Mutating a nanobody against a Kribbella sigma-70 region 4 protein

Target, an RNA polymerase sigma-70 region 4 domain-containing protein from Kribbella: MSYDRALVEHLLPTLWDPGAVYGVPVPTAPPADMPKGSTNKKEGNVLFAHLADIRAGWFETDLTDNERRALLLRFGLDWTESEIATNQGTSQSRISVRLYTGVGKIVAQLNGGEFVEDAA

Starting binder, a 122-residue nanobody: QVQLVESGGGSAQPGGSLRLSCAVSGSDFSISMAGWFRQAPGKQRELVARISARRGKINYADSVKGRFTISRDNGWNTVYLQSNSLKPEDSAVYYCNVMELDDENLLILQYWGQGTQVTVSS

In silico complex, binder last:
């Protein structure tokens, strides 16, 4: 278990953005001109584990609907915090806290269920 | 049922141009983002260009920046990719992608076209 906020924030867009390295599985066999078990196998396995973990974290973490919506808008659609605040009828500073709390909950879920930091 | 149909692909000479179109039909939902991806044989699918509906923010792959232009009509019924100064390495199947926010179910729905082949002579 080695997830922190920065890693979770880098992985969240992969849930929705096909250009964020998510999409095509790494083949189990290399191309014919490469040795079996060749380069990038270890890095590819770590990437798949991260992609699987962030997907599980997204669905398994007990986020409120407002936290889930804010994260989806911020990381899936690249909305600014001000735009999310308008959508949720609140202030940008409340959205900043909501995003921080949501990411923190996901980090805790991925690291075994302990909430690492609350947005106090 | 949202359907995406690409057109405008084909063969070109190096330095030539093609205009790809993606016709979007059947949507009752607002498009949040649209893009073009491409995939050459034996390679991973890669982003070519993307445009956000809300801010009009545009992103291009470094390999096409300055040569390709993504655009759309006012109603988002058609998304375009103007592909200029074509090179043999631009040869690929080009796919249109559209993302739609399903706010009620807290989902981002993605739709893909079936692709259009672009072939640039070497």
């Amino acid at each position: 278990m080695s997830y922190d906020r920065a890693l979770v924030e880098h992985l969240l867009p992969t849930l929705w953005d096909p250009g964020a390295v998510y999409g095509v599985p790494v083949p189990t066999a290399p191309p014919a001109d490469m040795p079996k078990g060749s380069t990038n196998k270890k890095e590819g396995n770590v990437l798949f584990a991260h992609l699987a973990d962030i997907r599980a974290g997204w669905f398994e973490t007990d986020l409120t609907d407002n936290e889930r919506r804010a994260l989806l808008l911020r990381f899936g659609l690249d909305w600014t915090e001000s735009e999310i605040a308008t959508n949720q009828g609140t202030s940008q500073s409340r959205i900043s806290v909501r995003l921080y709390t949501g990411v923190g909950k996901i980090v805790a879920q991925l690291n075994g269920g302990e909430f690492v930091e609350d947005a106090a | 049922q949202v359907q995406l149909v690409e057109s405008g692909g084909g063969s070109a000479q190096p330095g030539g141009s093609l205009r790809l179109s993606c016709a979007v039909s059947g949507s009752d939902f607002s498009i949040s983002m649209a893009g073009w991806f491409r995939q050459a044989p034996g390679k991973q699918r890669e982003l070519v260009a993307r445009i956000s509906a809300r801010r009009g923010k545009i992103n291009y792959a470094d390999s096409v920046k300055g040569r390709f232009t993504i655009s759309r009509d006012n109603g988002w019924n058609t998304v375009y990719l103007q592909s200029n100064s074509l090179k043999p390495e631009d040869s690929a199947v080009y796919y249109c992608n559209v993302m739609e926010l399903d706010d009620e179910n807290l989902l981002i729905l993605q739709y893909w076209g079936q692709g259009t082949q672009v072939t640039v002579s070497s």

The site on the target centred on a nonpolar helical patch of Leu72, Leu73, Gly76 and Leu77, together with Trp16 and Pro18. Around it lay the target's charged Asp17, Asp65, Arg68 and Arg69, and an acidic edge where Asp78 and Glu83 accompanied Trp79. The binder covered the patch mainly with CDR3 and met the acidic edge with basic residues from CDR2.

Nothing was measured in a lab; all structures and outcomes were computed predictions. Numbering runs sequentially along each chain and follows no antibody scheme. Each mutant was built on the incumbent, the best design so far, which was initially the starting binder.

The first mutant combined Leu101 to Asp and Leu106 to Val in CDR3. Leu101 had rested on target Leu73 and Leu77, and Leu106 on target Asp65, Arg68 and Arg69. Introducing the pair greatly decreased predicted affinity. No reliable bound arrangement emerged, so there were no new contacts to inspect. A carboxylate against leucines would lose water without gaining a partner, a plausible cost, though the shorter valine may also have mattered.

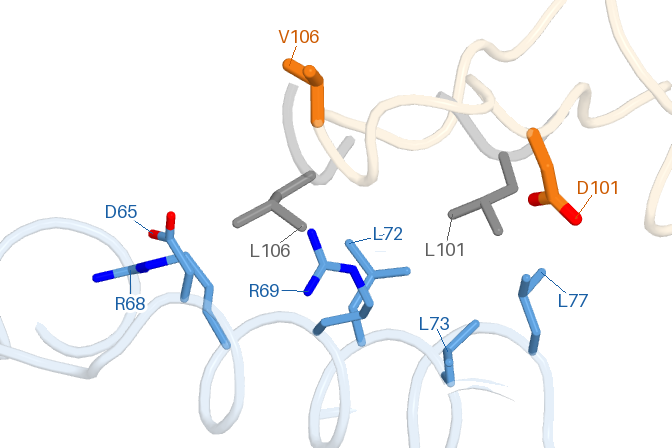
Leu101 to Asp and Leu106 to Val overlaid on the earlier pose near target Arg69, Leu73 and Leu77, with old side chains gray, new ones orange and target residues blue. The close-ups each come from a single predicted structure, whose polar contacts are dashed; only those that persist from model to model count as bonds in the text.

Next came Ser32 to Thr in CDR1 and Met99 to Arg in CDR3. Ser32 had touched target Leu77, and Met99 target Trp16. The binder bearing both underperformed the incumbent in the prediction. Thr32 kept the Leu77 contact, while Arg99 formed a hydrogen bond to the target's Trp16 backbone and a salt bridge with Asp17. However, the packing of position 99 against Trp16 disappeared and the binder shifted, which may have outweighed the new polar bonds.

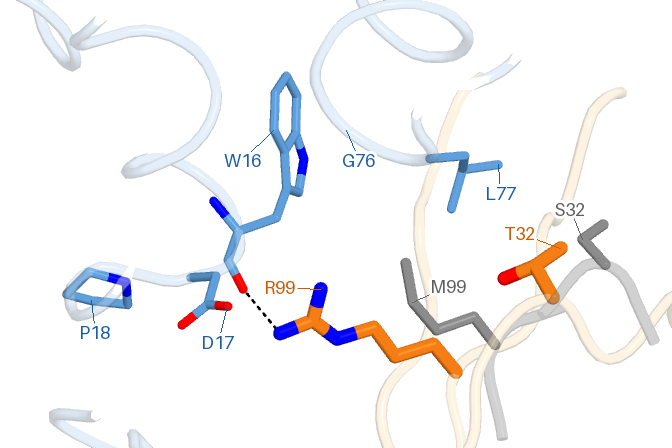
Met99 to Arg and Ser32 to Thr with target Trp16, Asp17 and Leu77.

Arg50 to Asn and Arg54 to Asp were paired in CDR2. Arg50 had formed a salt bridge with target Asp17, and Arg54 another with target Glu83 while lying against Trp79. Computed against the incumbent, the outcome was negative for binding. The binder moved, leaving Asn50 on target Asn87 and Asp54 grazing target Arg69. Binder Ser32 and Met33 lost target Leu77, and binder Leu101 traded target Leu73 for Leu72. Removing two positive charges probably loosened CDR2 from the acidic surface.

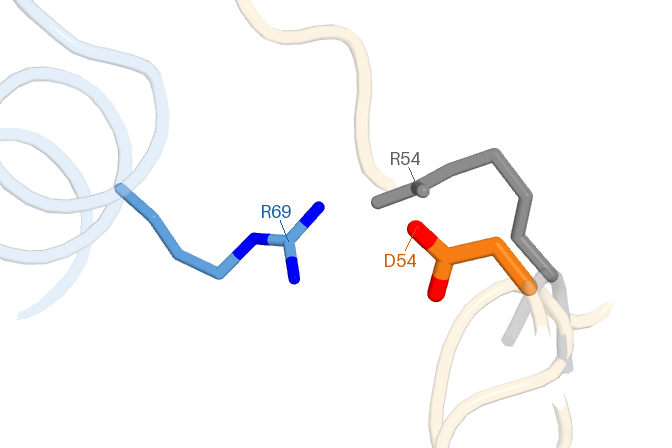
Arg54 to Asp near target Arg69, with the old binder overlaid on the new pose.

Another mutant carried Ser32 to Trp, Arg50 to Tyr, Arg54 to Tyr and Asn97 to Val. Ser32 had met target Leu77, the arginines had engaged target Asp17, Trp79 and Glu83, and Asn97 had no consistent partner. With these applied, predicted binding was sharply reduced. The binder could not be placed with confidence. Lost salt bridges and crowding by the large tryptophan were both possible causes.

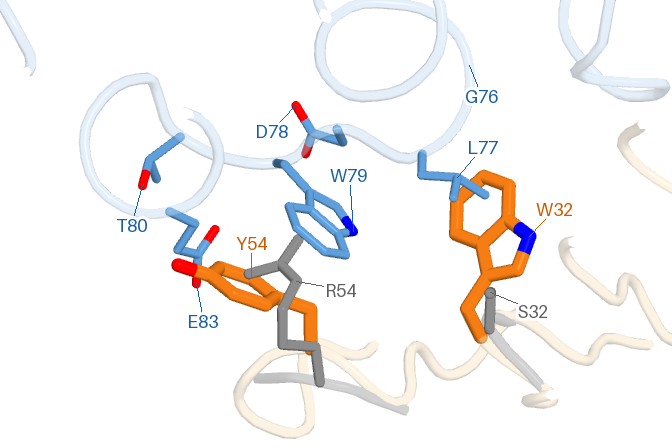
Arg54 to Tyr and Ser32 to Trp overlaid on the earlier pose, near target Leu77, Trp79 and Glu83.

Arg54 to Gly, Asn97 to Gln, Leu101 to Glu and Leu106 to Gln followed. Asn97 had no lasting target contact, whereas Arg54 had touched the target's Trp79 and Glu83, Leu101 its Leu73 and Leu77, and Leu106 its Asp65, Arg68 and Arg69. Introduced together, the mutations gave a severely compromised predicted affinity. The modelled complex was too uncertain to read. As in the first mutant, an acid had replaced a leucine facing the nonpolar patch, a suspect that the other changes left unproven.

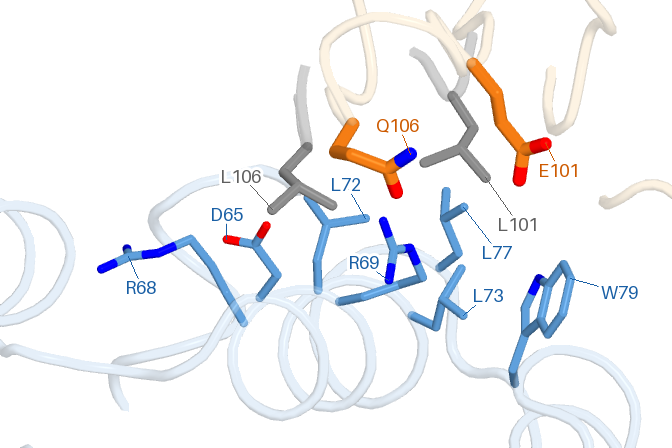
Leu106 to Gln and Leu101 to Glu overlaid on the earlier pose, near target Arg68, Arg69, Leu73 and Leu77.

The starting binder, still the incumbent, then received Arg55 to Asp and Met99 to Lys. Arg55 had formed salt bridges with target Asp78 and Glu83 and a hydrogen bond to the Asp78 backbone; Met99 had leaned on target Trp16. The predicted effect on binding was an improvement, and both mutations were carried forward. Lys99 hydrogen-bonded to the target's Trp16 backbone and lay against Trp16 and Leu77. It seemed to offer a polar tip while preserving packing, which arginine had not managed. Asp55 sat close to the like-charged target Glu83, which did not explain a gain, although binder Arg50 picked up a salt bridge to target Asp78.

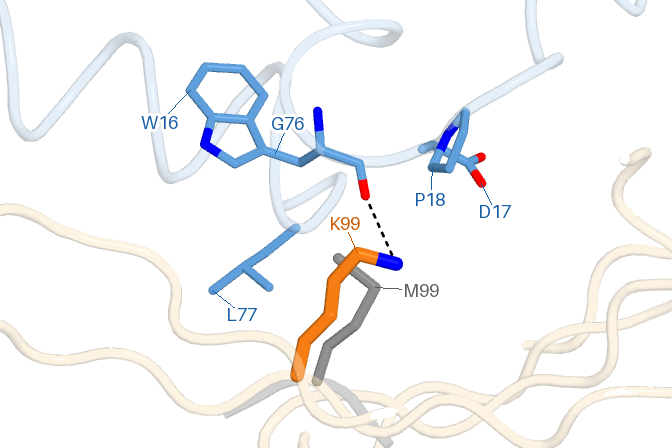
Met99 to Lys with target Trp16, Asp17 and Leu77.

Leu106 to Tyr and Ile108 to Tyr were tried in CDR3. Leu106 had lain along target Asp65, Arg68 and Arg69, and Ile108 among target Trp16, Leu72, Gly76 and Leu77. Introducing the tyrosines decreased predicted affinity by a wide margin. No trustworthy pose resulted. Target Gly76, lacking a side chain, probably left a shallow hollow that suited isoleucine better than a long aromatic ring.

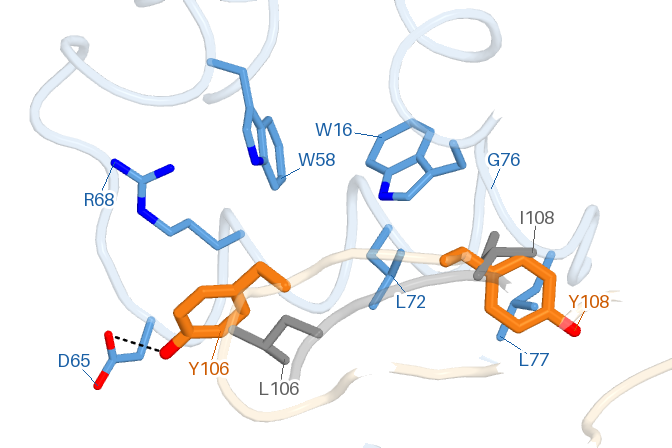
Leu106 to Tyr and Ile108 to Tyr with target Trp16, Arg68, Leu72 and Gly76.

The next mutant combined Arg54 to Val, Leu101 to Phe, Asn105 to Lys and Leu107 to Arg. Arg54 had engaged target Trp79, Glu83 and the Asp78 backbone, and Leu101 target Leu73 and Leu77. Asn105 had no regular partner, and Leu107 only brushed target Leu72. The binder bearing these was predicted to outperform the incumbent and replaced it. Phe101 kept both leucine contacts and added target Arg69. Val54 retained target Trp79, and binder Asp55 settled against target Glu83. Lys105 and Arg107 stayed peripheral. Broader coverage by the phenyl ring was a likely contributor, though it was not tested alone.

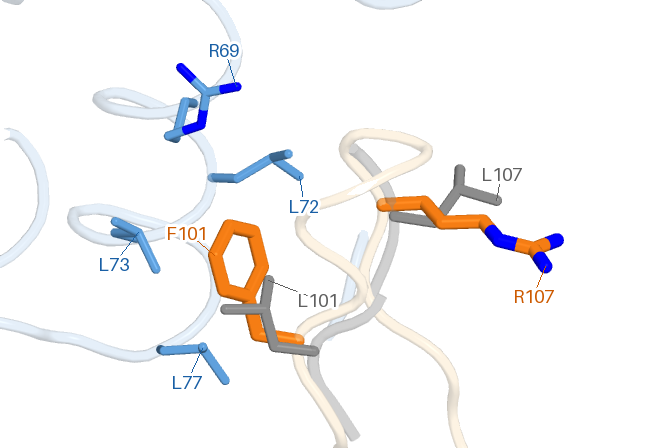
Leu101 to Phe and Leu107 to Arg with target Arg69, Leu72, Leu73 and Leu77.

Ser32 to Asn, Met33 to Arg, Val54 to Ile and Leu106 to Phe went in together. Both CDR1 residues had touched target Leu77, Val54 target Trp79, and Leu106 target Asp65, Arg68 and Arg69. The computed outcome against the incumbent was strongly negative for binding. The binder's position was left uncertain. A charge beside Leu77 may have been costly, as may a rigid ring at position 106.

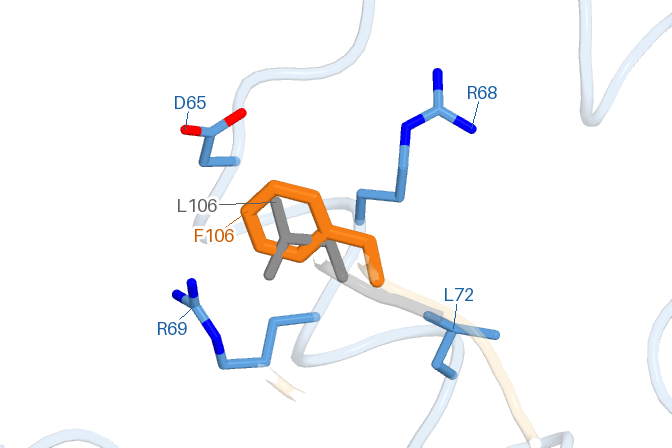
Leu106 to Phe with target Asp65, Arg68, Arg69 and Leu72.

Lys99 to Gln was paired with Ile108 to Trp. Both old residues had contacted target Trp16 and Leu77, with Lys99 bonding to the Trp16 backbone and Ile108 also reaching target Leu72 and Gly76. With the pair applied, binding was expected to be much weaker. No dependable contacts could be assigned. Tryptophan may have overfilled the space at 108, as suspected for tyrosine, but the lysine was lost at the same time.

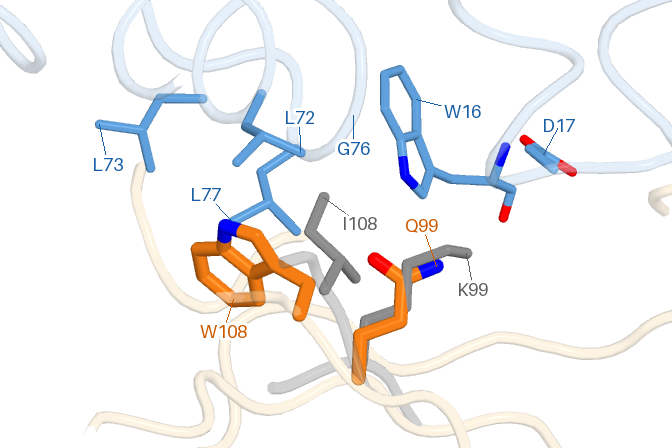
Ile108 to Trp and Lys99 to Gln overlaid on the earlier pose, near target Trp16, Gly76 and Leu77.

Then came Met33 to Phe, Val54 to Asn, Phe101 to Ile and Ile108 to Val. Met33 had touched target Leu77 and Val54 target Trp79, while Phe101 and Ile108 together covered the target's nonpolar patch, Trp16 and Arg69. Introduced into the binder, the set gave a far poorer predicted affinity. The complex had no well-defined geometry. Smaller side chains at 101 and 108 may have left the patch underfilled, suggesting that nonpolar character alone was insufficient, although the other two mutations could have contributed.

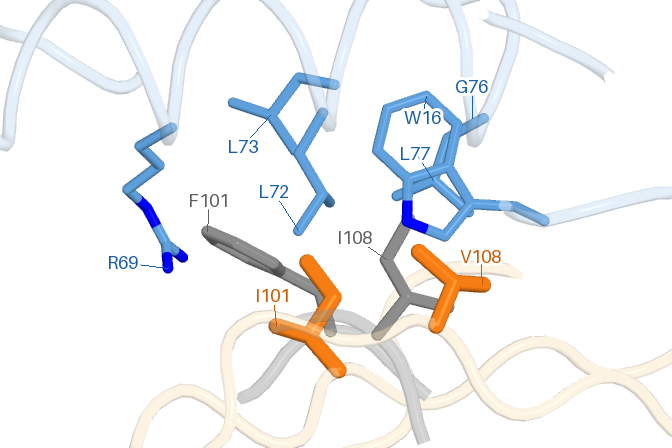
Ile108 to Val and Phe101 to Ile with target Trp16, Leu72, Leu73 and Leu77.

Asn59 to Asp in CDR2 was combined with Phe101 to Leu, the starting residue. Asn59 had grazed target Asp78, and Phe101 had covered target Arg69, Leu73 and Leu77. Judged against the incumbent, the effect on predicted binding was a reduction. Leu101 now reached only Leu73, and Asp59 put a negative charge near the target's Asp78. Thinner packing and repulsion were both reasonable explanations and could not be separated.

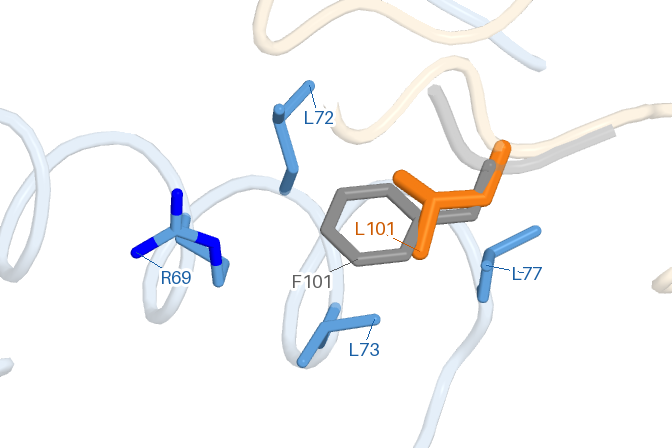
Phe101 to Leu with target Arg69, Leu72, Leu73 and Leu77.

A further mutant held Ser32 to Thr, Arg50 to Asn, Asp103 to Val and Leu106 to Asn. Arg50 had formed salt bridges with target Asp17 and Asp78, and Asp103 with target Arg69. Ser32 had touched target Leu77, and Leu106 target Asp65, Arg68 and Arg69. Introducing the set lowered predicted affinity steeply. No convincing placement was found. Removing charged partners in both CDR2 and CDR3, along with the leucine's packing, probably took away too much at once.

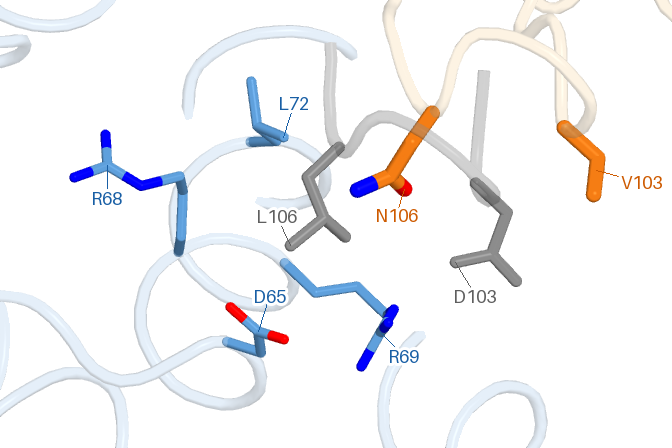
Leu106 to Asn and Asp103 to Val overlaid on the earlier pose, near target Asp65, Arg68 and Arg69.

Ser52 to Ile and Lys57 to Arg were made in CDR2. Ser52 had no persistent target contact, and Lys57 had formed a salt bridge with target Asp78. The binder bearing both outperformed the incumbent in predicted binding and took its place. Ile52 rested against Asp78. Arg57 kept the salt bridge, added another to target Glu83 and hydrogen-bonded to the Asp78 backbone. Arginine's broad guanidinium group can serve several acceptors at once, which probably suited this acidic edge, though the isoleucine may share the credit.

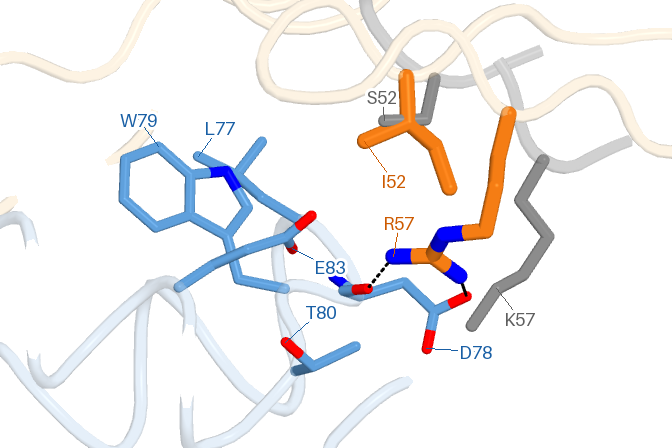
Lys57 to Arg and Ser52 to Ile with target Asp78, Trp79 and Glu83.

Phe101 to Tyr was tried with Ile108 to Arg. Phe101 had by now spanned target Arg69, Leu72, Leu73 and Leu77, and Ile108 still met target Trp16, Leu72, Gly76 and Leu77. Computed against the incumbent, the result was heavily negative for binding. The prediction settled on no clear interface. Burying a charge in the nonpolar centre seemed the likelier problem, with the tyrosine hydroxyl a possible extra cost.

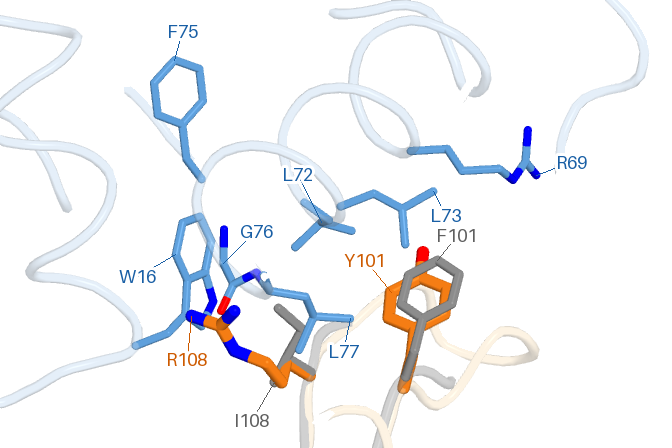
Phe101 to Tyr and Ile108 to Arg overlaid on the earlier pose, near target Trp16, Leu72, Leu73 and Leu77.

Arg50 to Gly was combined with Ile108 to Ala. Arg50 had lain against target Asp78 in a salt bridge, and Ile108 had sat between target Trp16 and the nonpolar patch. With both applied, modelled binding was greatly reduced. The pose was too doubtful to interpret. The truncations presumably removed a charged anchor and left a gap in the core.

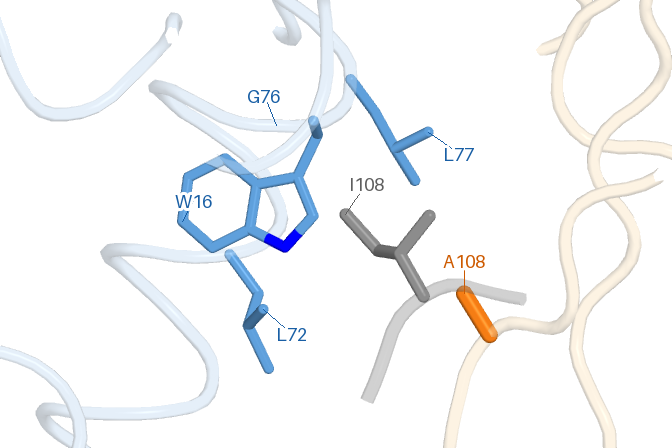
Ile108 to Ala overlaid on the earlier pose, near target Trp16, Leu72, Gly76 and Leu77.

The best design overall carried Ser52 to Ile, Arg54 to Val, Arg55 to Asp, Lys57 to Arg, Met99 to Lys, Leu101 to Phe, Asn105 to Lys and Leu107 to Arg. Its predicted binding was far better than the starting binder's, and its interface was modelled with confidence.

Final sequence: QVQLVESGGGSAQPGGSLRLSCAVSGSDFSISMAGWFRQAPGKQRELVARIIAVDGRINYADSVKGRFTISRDNGWNTVYLQSNSLKPEDSAVYYCNVKEFDDEKLRILQYWGQGTQVTVSS

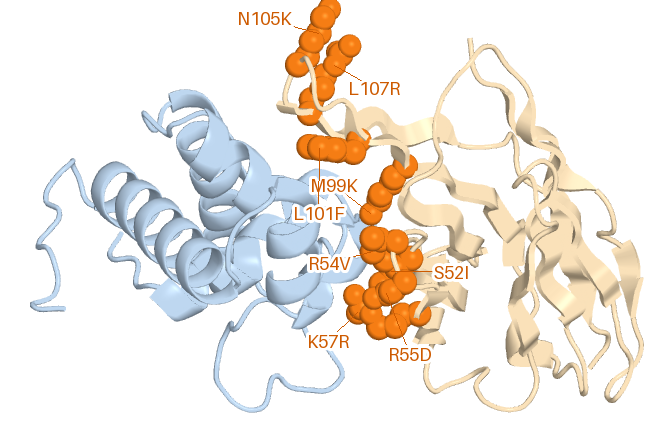
The whole final complex, with the target pale blue, the binder pale orange and side chains that differ from the start as orange spheres.

The predictions favored a closely fitted nonpolar core in CDR3: Ile108 among target Trp16, Leu72, Gly76 and Leu77, Phe101 across the target's leucines and Arg69, and Leu106 along target Asp65, Arg68 and Arg69. Beside these, binder Lys99 combined packing with a hydrogen bond to the target's Trp16 backbone, and binder Asp103 paired with target Arg69. The best design also kept Ser32 and Met33 on target Leu77, Gln110 on the target's Trp16 backbone, and framework Phe37 and Trp112 on target Pro18.

At the acidic edge, the predictions favored binder Arg50 and Arg57 facing target Asp78, with Arg57 also reaching Glu83, supported by branched nonpolar residues at 52 and 54. Positive charge was not needed everywhere, since the binder's arginines at 54 and 55 were each replaced in improved mutants.

The changes to avoid were acids at binder position 101, loss of Arg50, and departures from Leu106 or Ile108, whether larger, smaller or more polar. Every mutant containing one was predicted to bind worse, though each also carried other mutations, so these preferences rest on recurring patterns rather than isolated tests.